# Mutating a nanobody against an Amycolatopsis acyl carrier protein

The nanobody covers a mostly helical surface of an acyl carrier protein from Amycolatopsis, where leucines and an isoleucine lie among charged side chains. All structures and binding effects here are computed predictions, with no experimental measurement behind them.

Target sequence: MSTTEEQVRTLLIEKLRVKPDALGADVTLEELSFDSLVLIELSLLLEKRFGIRLAEGELTGEHSIAGVAELVDGKEAAVR

Starting nanobody: EVQLVESGGGLVQAGGSLRLSCVASGITIEDNIMAWYRQPPGNERDWVATILGDRRVYADSVKGRFTVSRDNAKNTLYLQMNSLEPEDTATYYCWDLDDEIWGQGTLVTVSS

The predicted pose of the binder on its target:
Amino acid sequence: MSTTEEQVRTLLIEKLRVKPDALGADVTLEELSFDSLVLIELSLLLEKRFGIRLAEGELTGEHSIAGVAELVDGKEAAVR
Amino acid sequence: EVQLVESGGGLVQAGGSLRLSCVASGITIEDNIMAWYRQPPGNERDWVATILGDRRVYADSVKGRFTVSRDNAKNTLYLQMNSLEPEDTATYYCWDLDDEIWGQGTLVTVSS
């Protein structure tokens, strides 16, 4: 598990109150029952935590937690 | 004491404009995720807009008509509402996601 993925999991637990036992290895945001508002909240939390920008629709319910971390890593590399 | 206090609501004709203010005290909102919600009479609270830094996101129903902004020197969040429609009638609340705090609300009534 990457450092970015660990940080994403922490955001989900601490800021979005996701229960740790719901965060399986391959769980998607849709399976966590994230609606469009929660996806917006997560997008902004990621932008704030990692200093990145996410366009509308880049973060989707189909993303796994690892997929979110990959998206963040790609964005961080572009900002540098 | 930590508070968010909304103001600027009132009665306005359809097609008109209002600017709402949300003054924060006891906290600094500059780096926080801040939002506006509204509750139409007899309905649930609906999301309107969210701001973080220069990032602004809007519900589809208000895109192009409403603008969220922030004045960090005054520790104040704004919602500029243009081209108001009767369906915009609601009590408007500001919300601080980081501190999980709601304001008391300000009523906006749009008459046809």

Numbering runs sequentially along each chain, without an antibody scheme. Each candidate mutates the incumbent, the best binder so far, and is compared with it.

## p.Leu52Thr

Binder Leu52, in CDR2, rests against target Leu44 and Lys48. Claim: threonine here improves predicted binding. Agree or disagree?

Result: Disagree; it is predicted to bind worse. No reliable pose emerges, but threonine's branching next to the backbone may suit this site poorly.

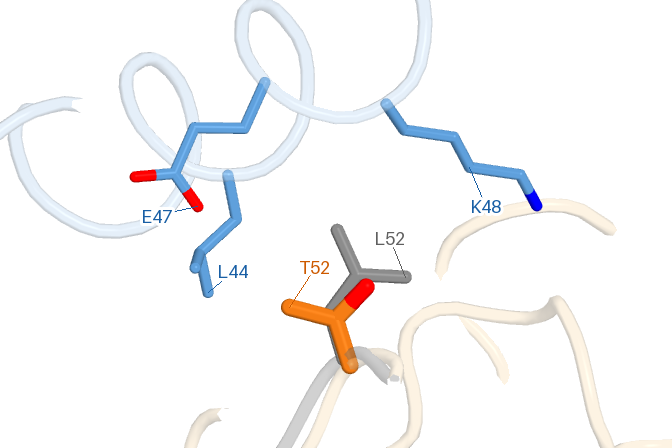
p.Leu52Thr, with the old side chain gray, the new one orange, and target Leu44, Glu47 and Lys48 blue. The close-ups each come from a single predicted structure, whose polar contacts are dashed; only those that persist from model to model count as bonds in the text.

## p.Arg55Asn

In CDR2, Arg55 lies on target Leu44, forms a salt bridge with Glu47 and hydrogen-bonds to the Leu54 backbone. Does the asparagine variant gain or lose predicted affinity?

Result: It loses predicted affinity. Its placement is uncertain, though short, neutral asparagine probably cannot replace arginine's reach and charge.

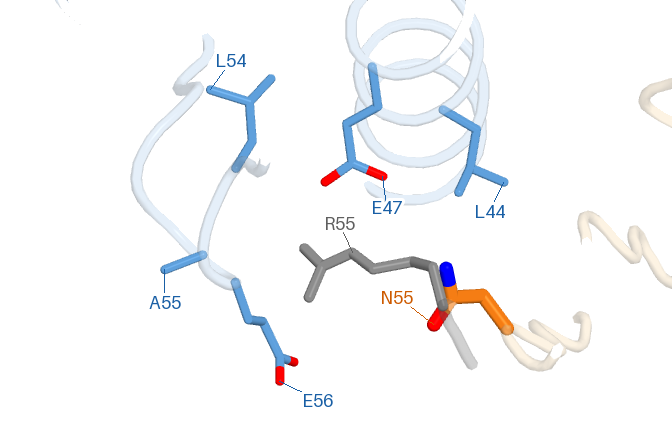
p.Arg55Asn beside target Leu44, Glu47 and Leu54.

## p.Asp98Ser

Asp98 in CDR3 pairs with the positive charge of target Lys48. What is the verdict on serine?

Result: Favourable: predicted binding improves, and this becomes the incumbent. The pose shifts, Ser98 makes a backbone hydrogen bond with target Arg17, and binder Ile33 trades target Leu44 for Glu41. The gain may come from this repositioning.

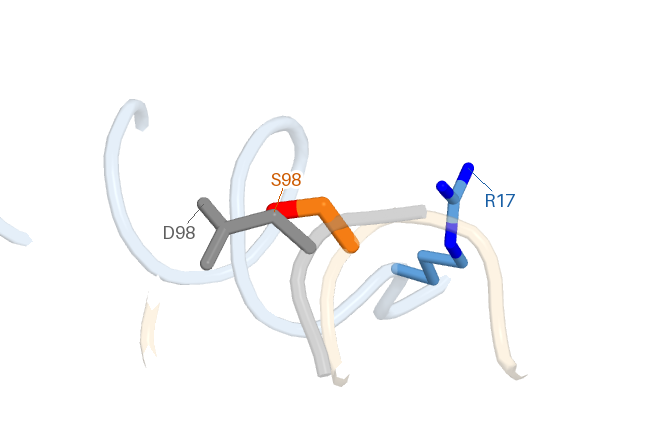
p.Asp98Ser near target Arg17, with the earlier binder laid onto the variant's pose.

## p.Val57Ile

Val57 in CDR2 nestles against target Ile40 and Leu44. Is the binder improved by isoleucine?

Result: It appears not; predicted binding worsens sharply. The complex cannot be modelled with confidence. This hydrophobic spot may lack room for another carbon.

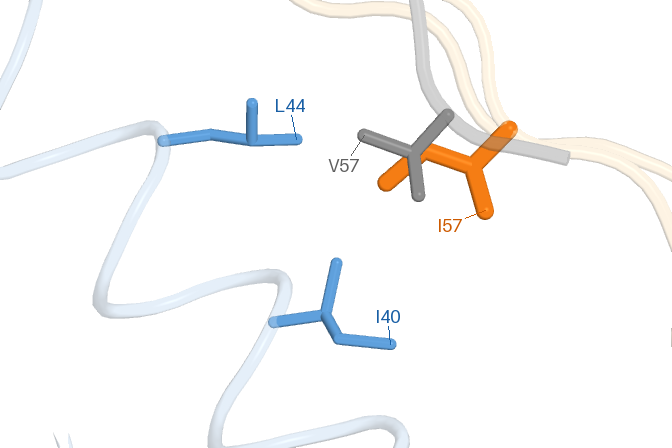
p.Val57Ile with target Ile40 and Leu44.

## p.Asp99Glu

Asp99 in CDR3 only grazes target Arg17. Which better describes the glutamate variant: a stronger predicted binder than the incumbent, or a weaker one?

Result: A stronger predicted binder, so the mutation is carried forward. Glu99 keeps the charge and still only grazes Arg17, leaving the gain unexplained by contacts.

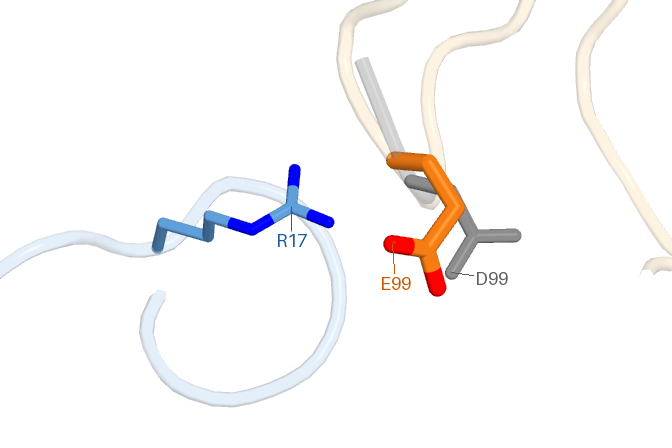
p.Asp99Glu near target Arg17.

## p.Ile33Asn + p.Val57Phe + p.Trp95Asn

Ile33 in CDR1 touches target Glu41 and Leu45, binder Val57 meets target Ile40 and Leu44, and Trp95 in CDR3 leans on target Glu41. What is the expected affinity change when all three mutate?

Result: A large predicted decrease, with no dependable pose. Lost packing or crowding could contribute, but no single mutation can be blamed.

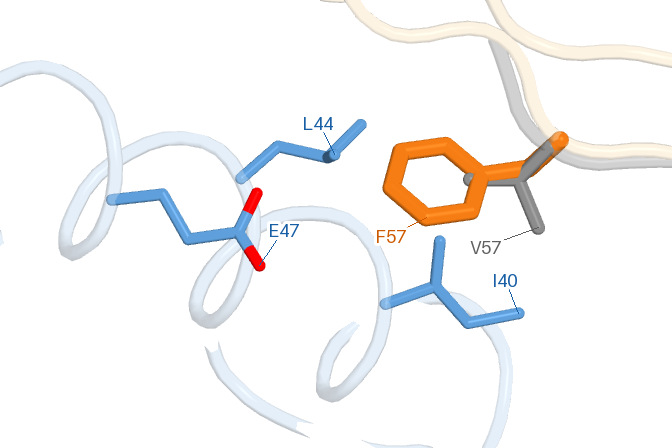
p.Val57Phe laid onto the earlier pose, with target Ile40, Leu44 and Glu47.

## p.Trp95Lys

Binder Trp95 lies against target Glu41. Claim: lysine here gives a better predicted binder. Agree or disagree?

Result: Disagree; modelled binding is far worse. Lys95 finds no stable partner despite the nearby acid. Binder Asp31, Ile33 and Leu97 lose interactions with target Lys48, Leu45 and Arg17, respectively, suggesting that tryptophan's ring supports the surrounding loops.

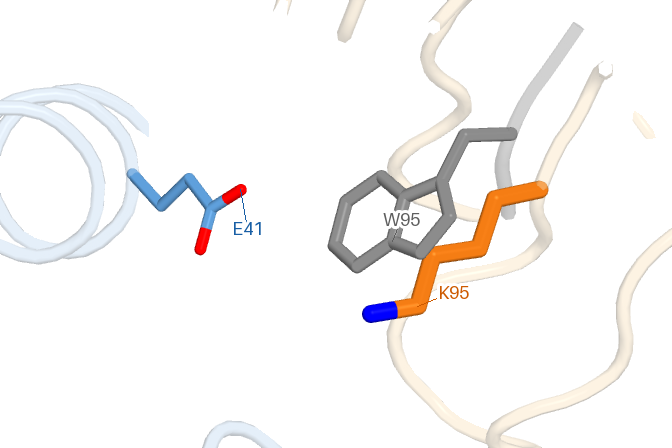
p.Trp95Lys beside target Glu41.

## p.Thr50Lys + p.Arg55Ser + p.Leu97Phe

Thr50 in CDR2 brushes target Leu44, while binder Arg55 contacts target Leu44, Glu47 and Arg53. Leu97 in CDR3 touches target Leu16 and Glu41 and makes a backbone hydrogen bond with Arg17. Does this candidate gain or lose predicted affinity?

Result: It loses a great deal of predicted affinity. No trustworthy pose shows why, though removing arginine's salt bridge to Glu47 is one plausible cost.

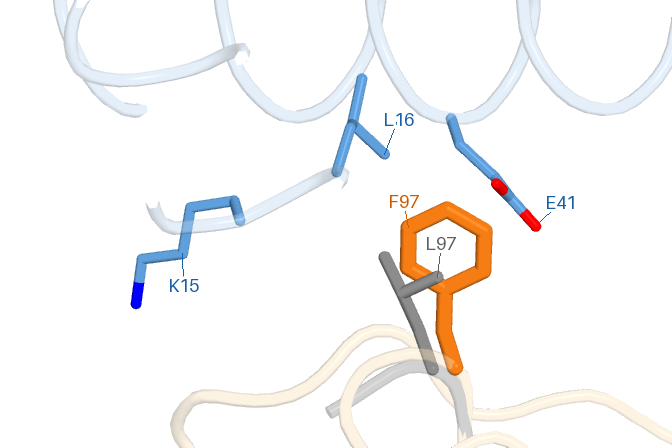
p.Leu97Phe laid onto the earlier pose, with target Lys15, Leu16 and Glu41.

## p.Leu52Gly + p.Ser98Asp + p.Glu100Asn

Binder Leu52 covers target Leu44, Leu45 and Lys48. In CDR3, Ser98 makes a backbone hydrogen bond with target Arg17, and Glu100 lies against that arginine in a salt bridge. What is the verdict on this combination?

Result: Favourable: computed binding improves, giving a new incumbent. Restored Asp98 forms salt bridges with target Lys15 and Lys48, plus a backbone hydrogen bond with Lys15. Asn100 rests on Arg17, and Gly52 hardly reaches Leu44.

Elsewhere, binder Arg55 regains its bond to the target Leu54 backbone, and binder Ile33 and Leu97 pick up target Leu44 and Leu45, respectively. Losses include binder Tyr37's contact with target Leu37. The loops may sit better overall, but the credit cannot be divided.

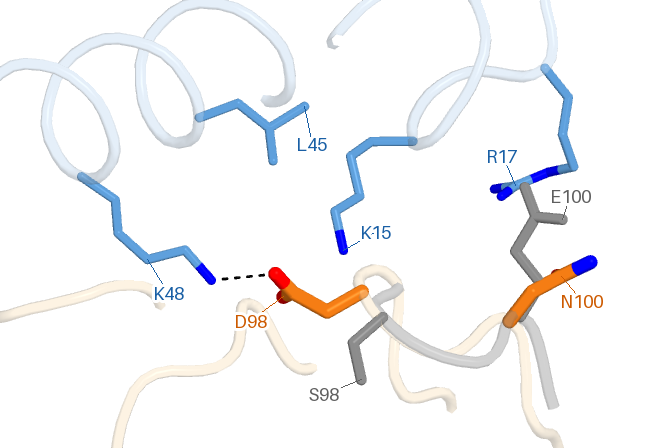
p.Ser98Asp + p.Glu100Asn near target Lys15, Arg17 and Lys48, with the earlier binder laid onto the variant's pose.

## p.Glu30Ser

Glu30 in CDR1 has no lasting contact with the target. Is the binder improved by serine?

Result: It appears not; predicted binding is about the same, and the incumbent stays. Serine also lacks a steady partner, which probably explains the tolerance.

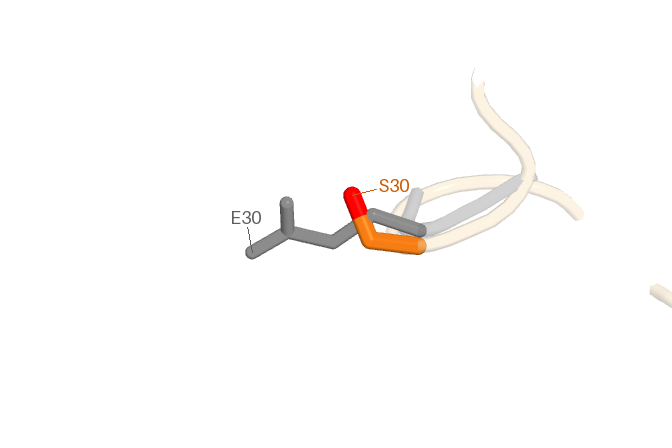
p.Glu30Ser, with no target residue close enough to draw.

## p.Asp98Gly

Binder Asp98 bridges target Lys15 and Lys48. Is the glycine variant a stronger or weaker predicted binder?

Result: A weaker one, by prediction. Gly98 makes a backbone hydrogen bond with target Arg17, and binder Trp95 and Leu97 add contacts, apparently too little to offset the lost salt bridges. Since serine helps in the starting design, aspartate's value may depend on its surroundings.

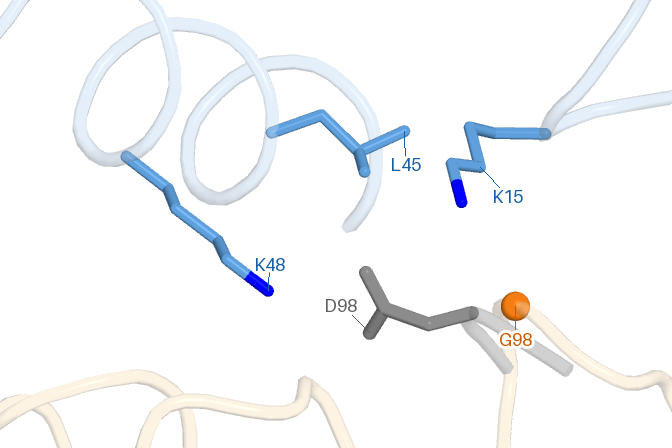
p.Asp98Gly with target Lys15, Leu45 and Lys48.

## p.Gly52Ile + p.Leu97Phe + p.Asp98Gln

Binder Gly52 skims target Leu44, binder Leu97 sits on target Glu41 and Leu45, and binder Asp98 pairs with target Lys15 and Lys48. What affinity change is expected from these mutations?

Result: A steep predicted decrease. The binding geometry is unresolved, so branching at 52, bulk at 97 and lost charge at 98 all remain possible causes.

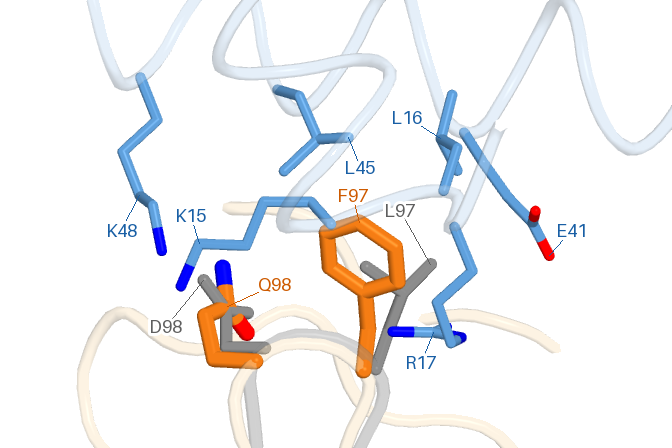
p.Leu97Phe + p.Asp98Gln laid onto the earlier pose, with target Lys15, Glu41, Leu45 and Lys48.

## p.Gly52Ser

Binder Gly52 scarcely meets target Leu44. Claim: the serine variant is a better predicted binder than the incumbent. Agree or disagree?

Result: Disagree; predicted binding is about equal, so glycine stays. Ser52 settles against Leu44 while binder Arg55 loses its hydrogen bond to target Leu54, and these effects may cancel.

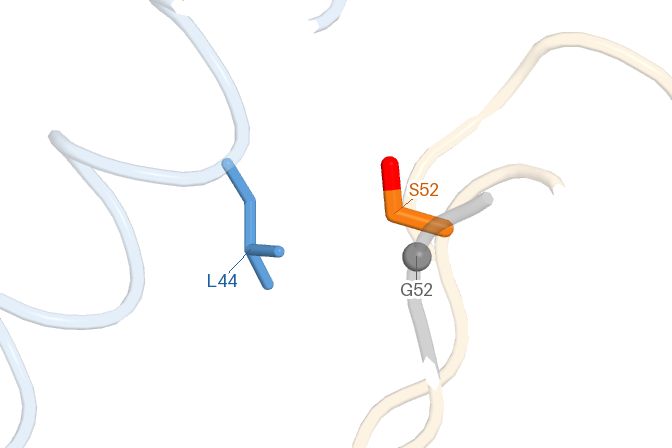
p.Gly52Ser beside target Leu44.

## p.Leu97Gln

Binder Leu97 presses against target Glu41 and Leu45. Does the glutamine variant gain or lose predicted affinity?

Result: It loses predicted affinity by a wide margin. Gln97 hydrogen-bonds to the backbone of target Lys15, but leucine's packing disappears, as does binder Asp31's bond to target Lys48. A polar contact seems a poor substitute for hydrophobic cover here.

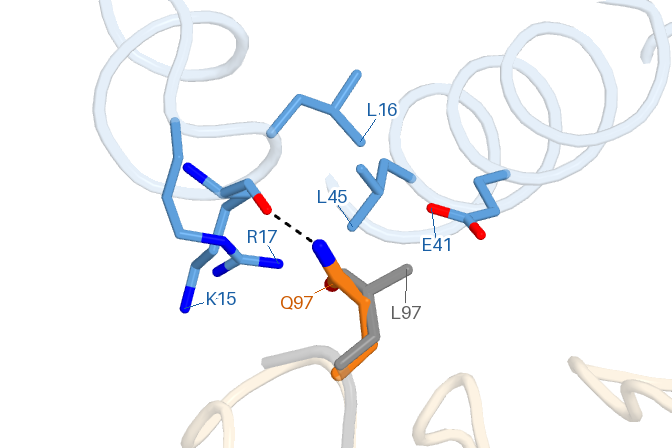
p.Leu97Gln among target Lys15, Glu41 and Leu45.

## p.Trp95Arg

Binder Trp95 now makes only glancing contact with target Arg17 and Glu41. What is the verdict on arginine?

Result: Unfavourable, with much weaker predicted binding. Arg95 forms a salt bridge with Glu41 and other contacts appear, yet binder Leu97 comes off target Leu45. As with lysine, the likely cost is lost support for neighbouring residues.

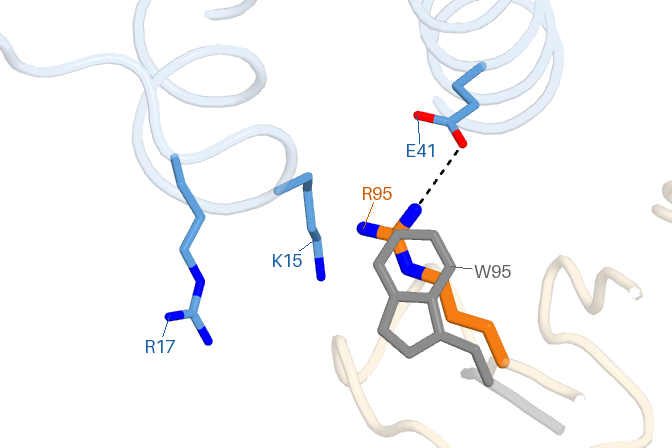
p.Trp95Arg with target Lys15, Arg17 and Glu41.

## p.Ile33Leu

Binder Ile33 fits against target Leu44 and Leu45. Is the binder improved by its isomer, leucine?

Result: It appears not; computed binding worsens greatly. Leu33 touches the same residues, so the contacts do not explain the drop. Exact side-chain shape may matter.

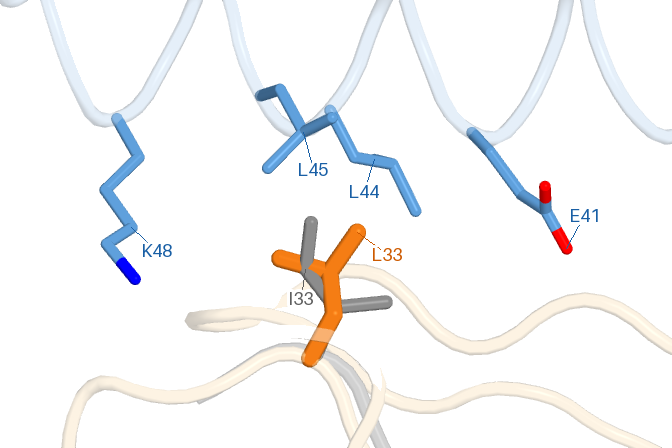
p.Ile33Leu with target Glu41, Leu44, Leu45 and Lys48.

## p.Asp54Tyr + p.Arg55Asn + p.Leu97Phe

Asp54 in CDR2 forms a salt bridge with target Arg53. Binder Arg55 engages target Leu44, Glu47 and Leu54, and binder Leu97 covers target Glu41 and Leu45. Is this candidate a stronger or weaker predicted binder?

Result: A far weaker predicted binder. Tyr54 lies on Arg53 and Asn55 hydrogen-bonds to Glu47, each replacing a salt bridge. Phe97 spreads onto target Lys15 and Leu16, while binder Asp98 loses its backbone bond with Lys15. The added packing apparently fails to cover the combined losses.

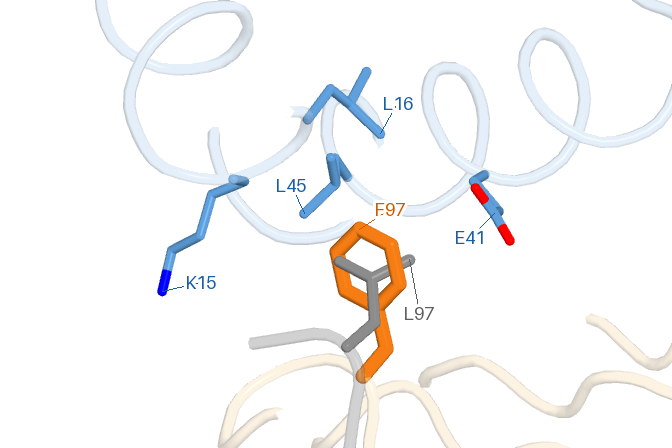
p.Leu97Phe with target Lys15, Leu16, Glu41 and Leu45.

## p.Asp31Gly

Asp31 in CDR1 makes a backbone hydrogen bond to target Lys48. What is the expected affinity change with glycine?

Result: None to speak of is predicted, and the incumbent stays. Gly31 keeps the bond, which presumably needs no side chain.

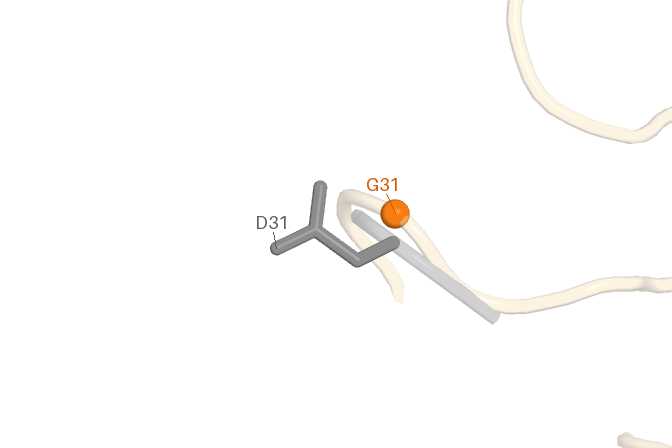
p.Asp31Gly, with no target residue near enough to draw.

## What this target wants from a binder

The best design is p.Leu52Gly + p.Asp99Glu + p.Glu100Asn, with position 98 back at its original aspartate. It is predicted to bind far better than the start, through a confidently modelled interface.

Final nanobody: EVQLVESGGGLVQAGGSLRLSCVASGITIEDNIMAWYRQPPGNERDWVATIGGDRRVYADSVKGRFTVSRDNAKNTLYLQMNSLEPEDTATYYCWDLDENIWGQGTLVTVSS

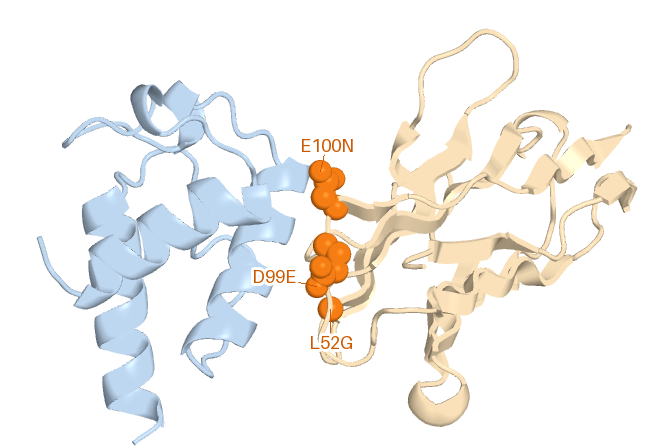
The whole final complex, with the target pale blue, the binder pale orange and side chains that differ from the start as orange spheres.

The predictions favour closely fitting aliphatic side chains at the centre: binder Ile33 on target Leu44 and Leu45, Val57 on target Ile40, and Leu97 on target Glu41 and Leu45. Framework Trp47 covers target Leu37, though its importance is untested. Binder Trp95 appears worth keeping despite its light contact.

Around this centre, they favour complementary charges: binder Arg55 for target Glu47, Asp98 for target Lys15 and Lys48 in the final setting, and possibly Asp54 for target Arg53. Glutamate is preferred to aspartate at binder position 99. Glycine or serine serves at 52, and Asn100 lies against target Arg17, although neither Gly52 nor Asn100 is shown to help alone. Binder positions 30 and 31 each tolerate losing their acid.

The predictions argue against positive charge at binder position 95, glutamine at 97, shortening Arg55 and probably branching near the backbone at 52. Even conservative swaps at 33 and 57 carry large predicted costs, so hydrophobicity alone seems insufficient without a matching shape.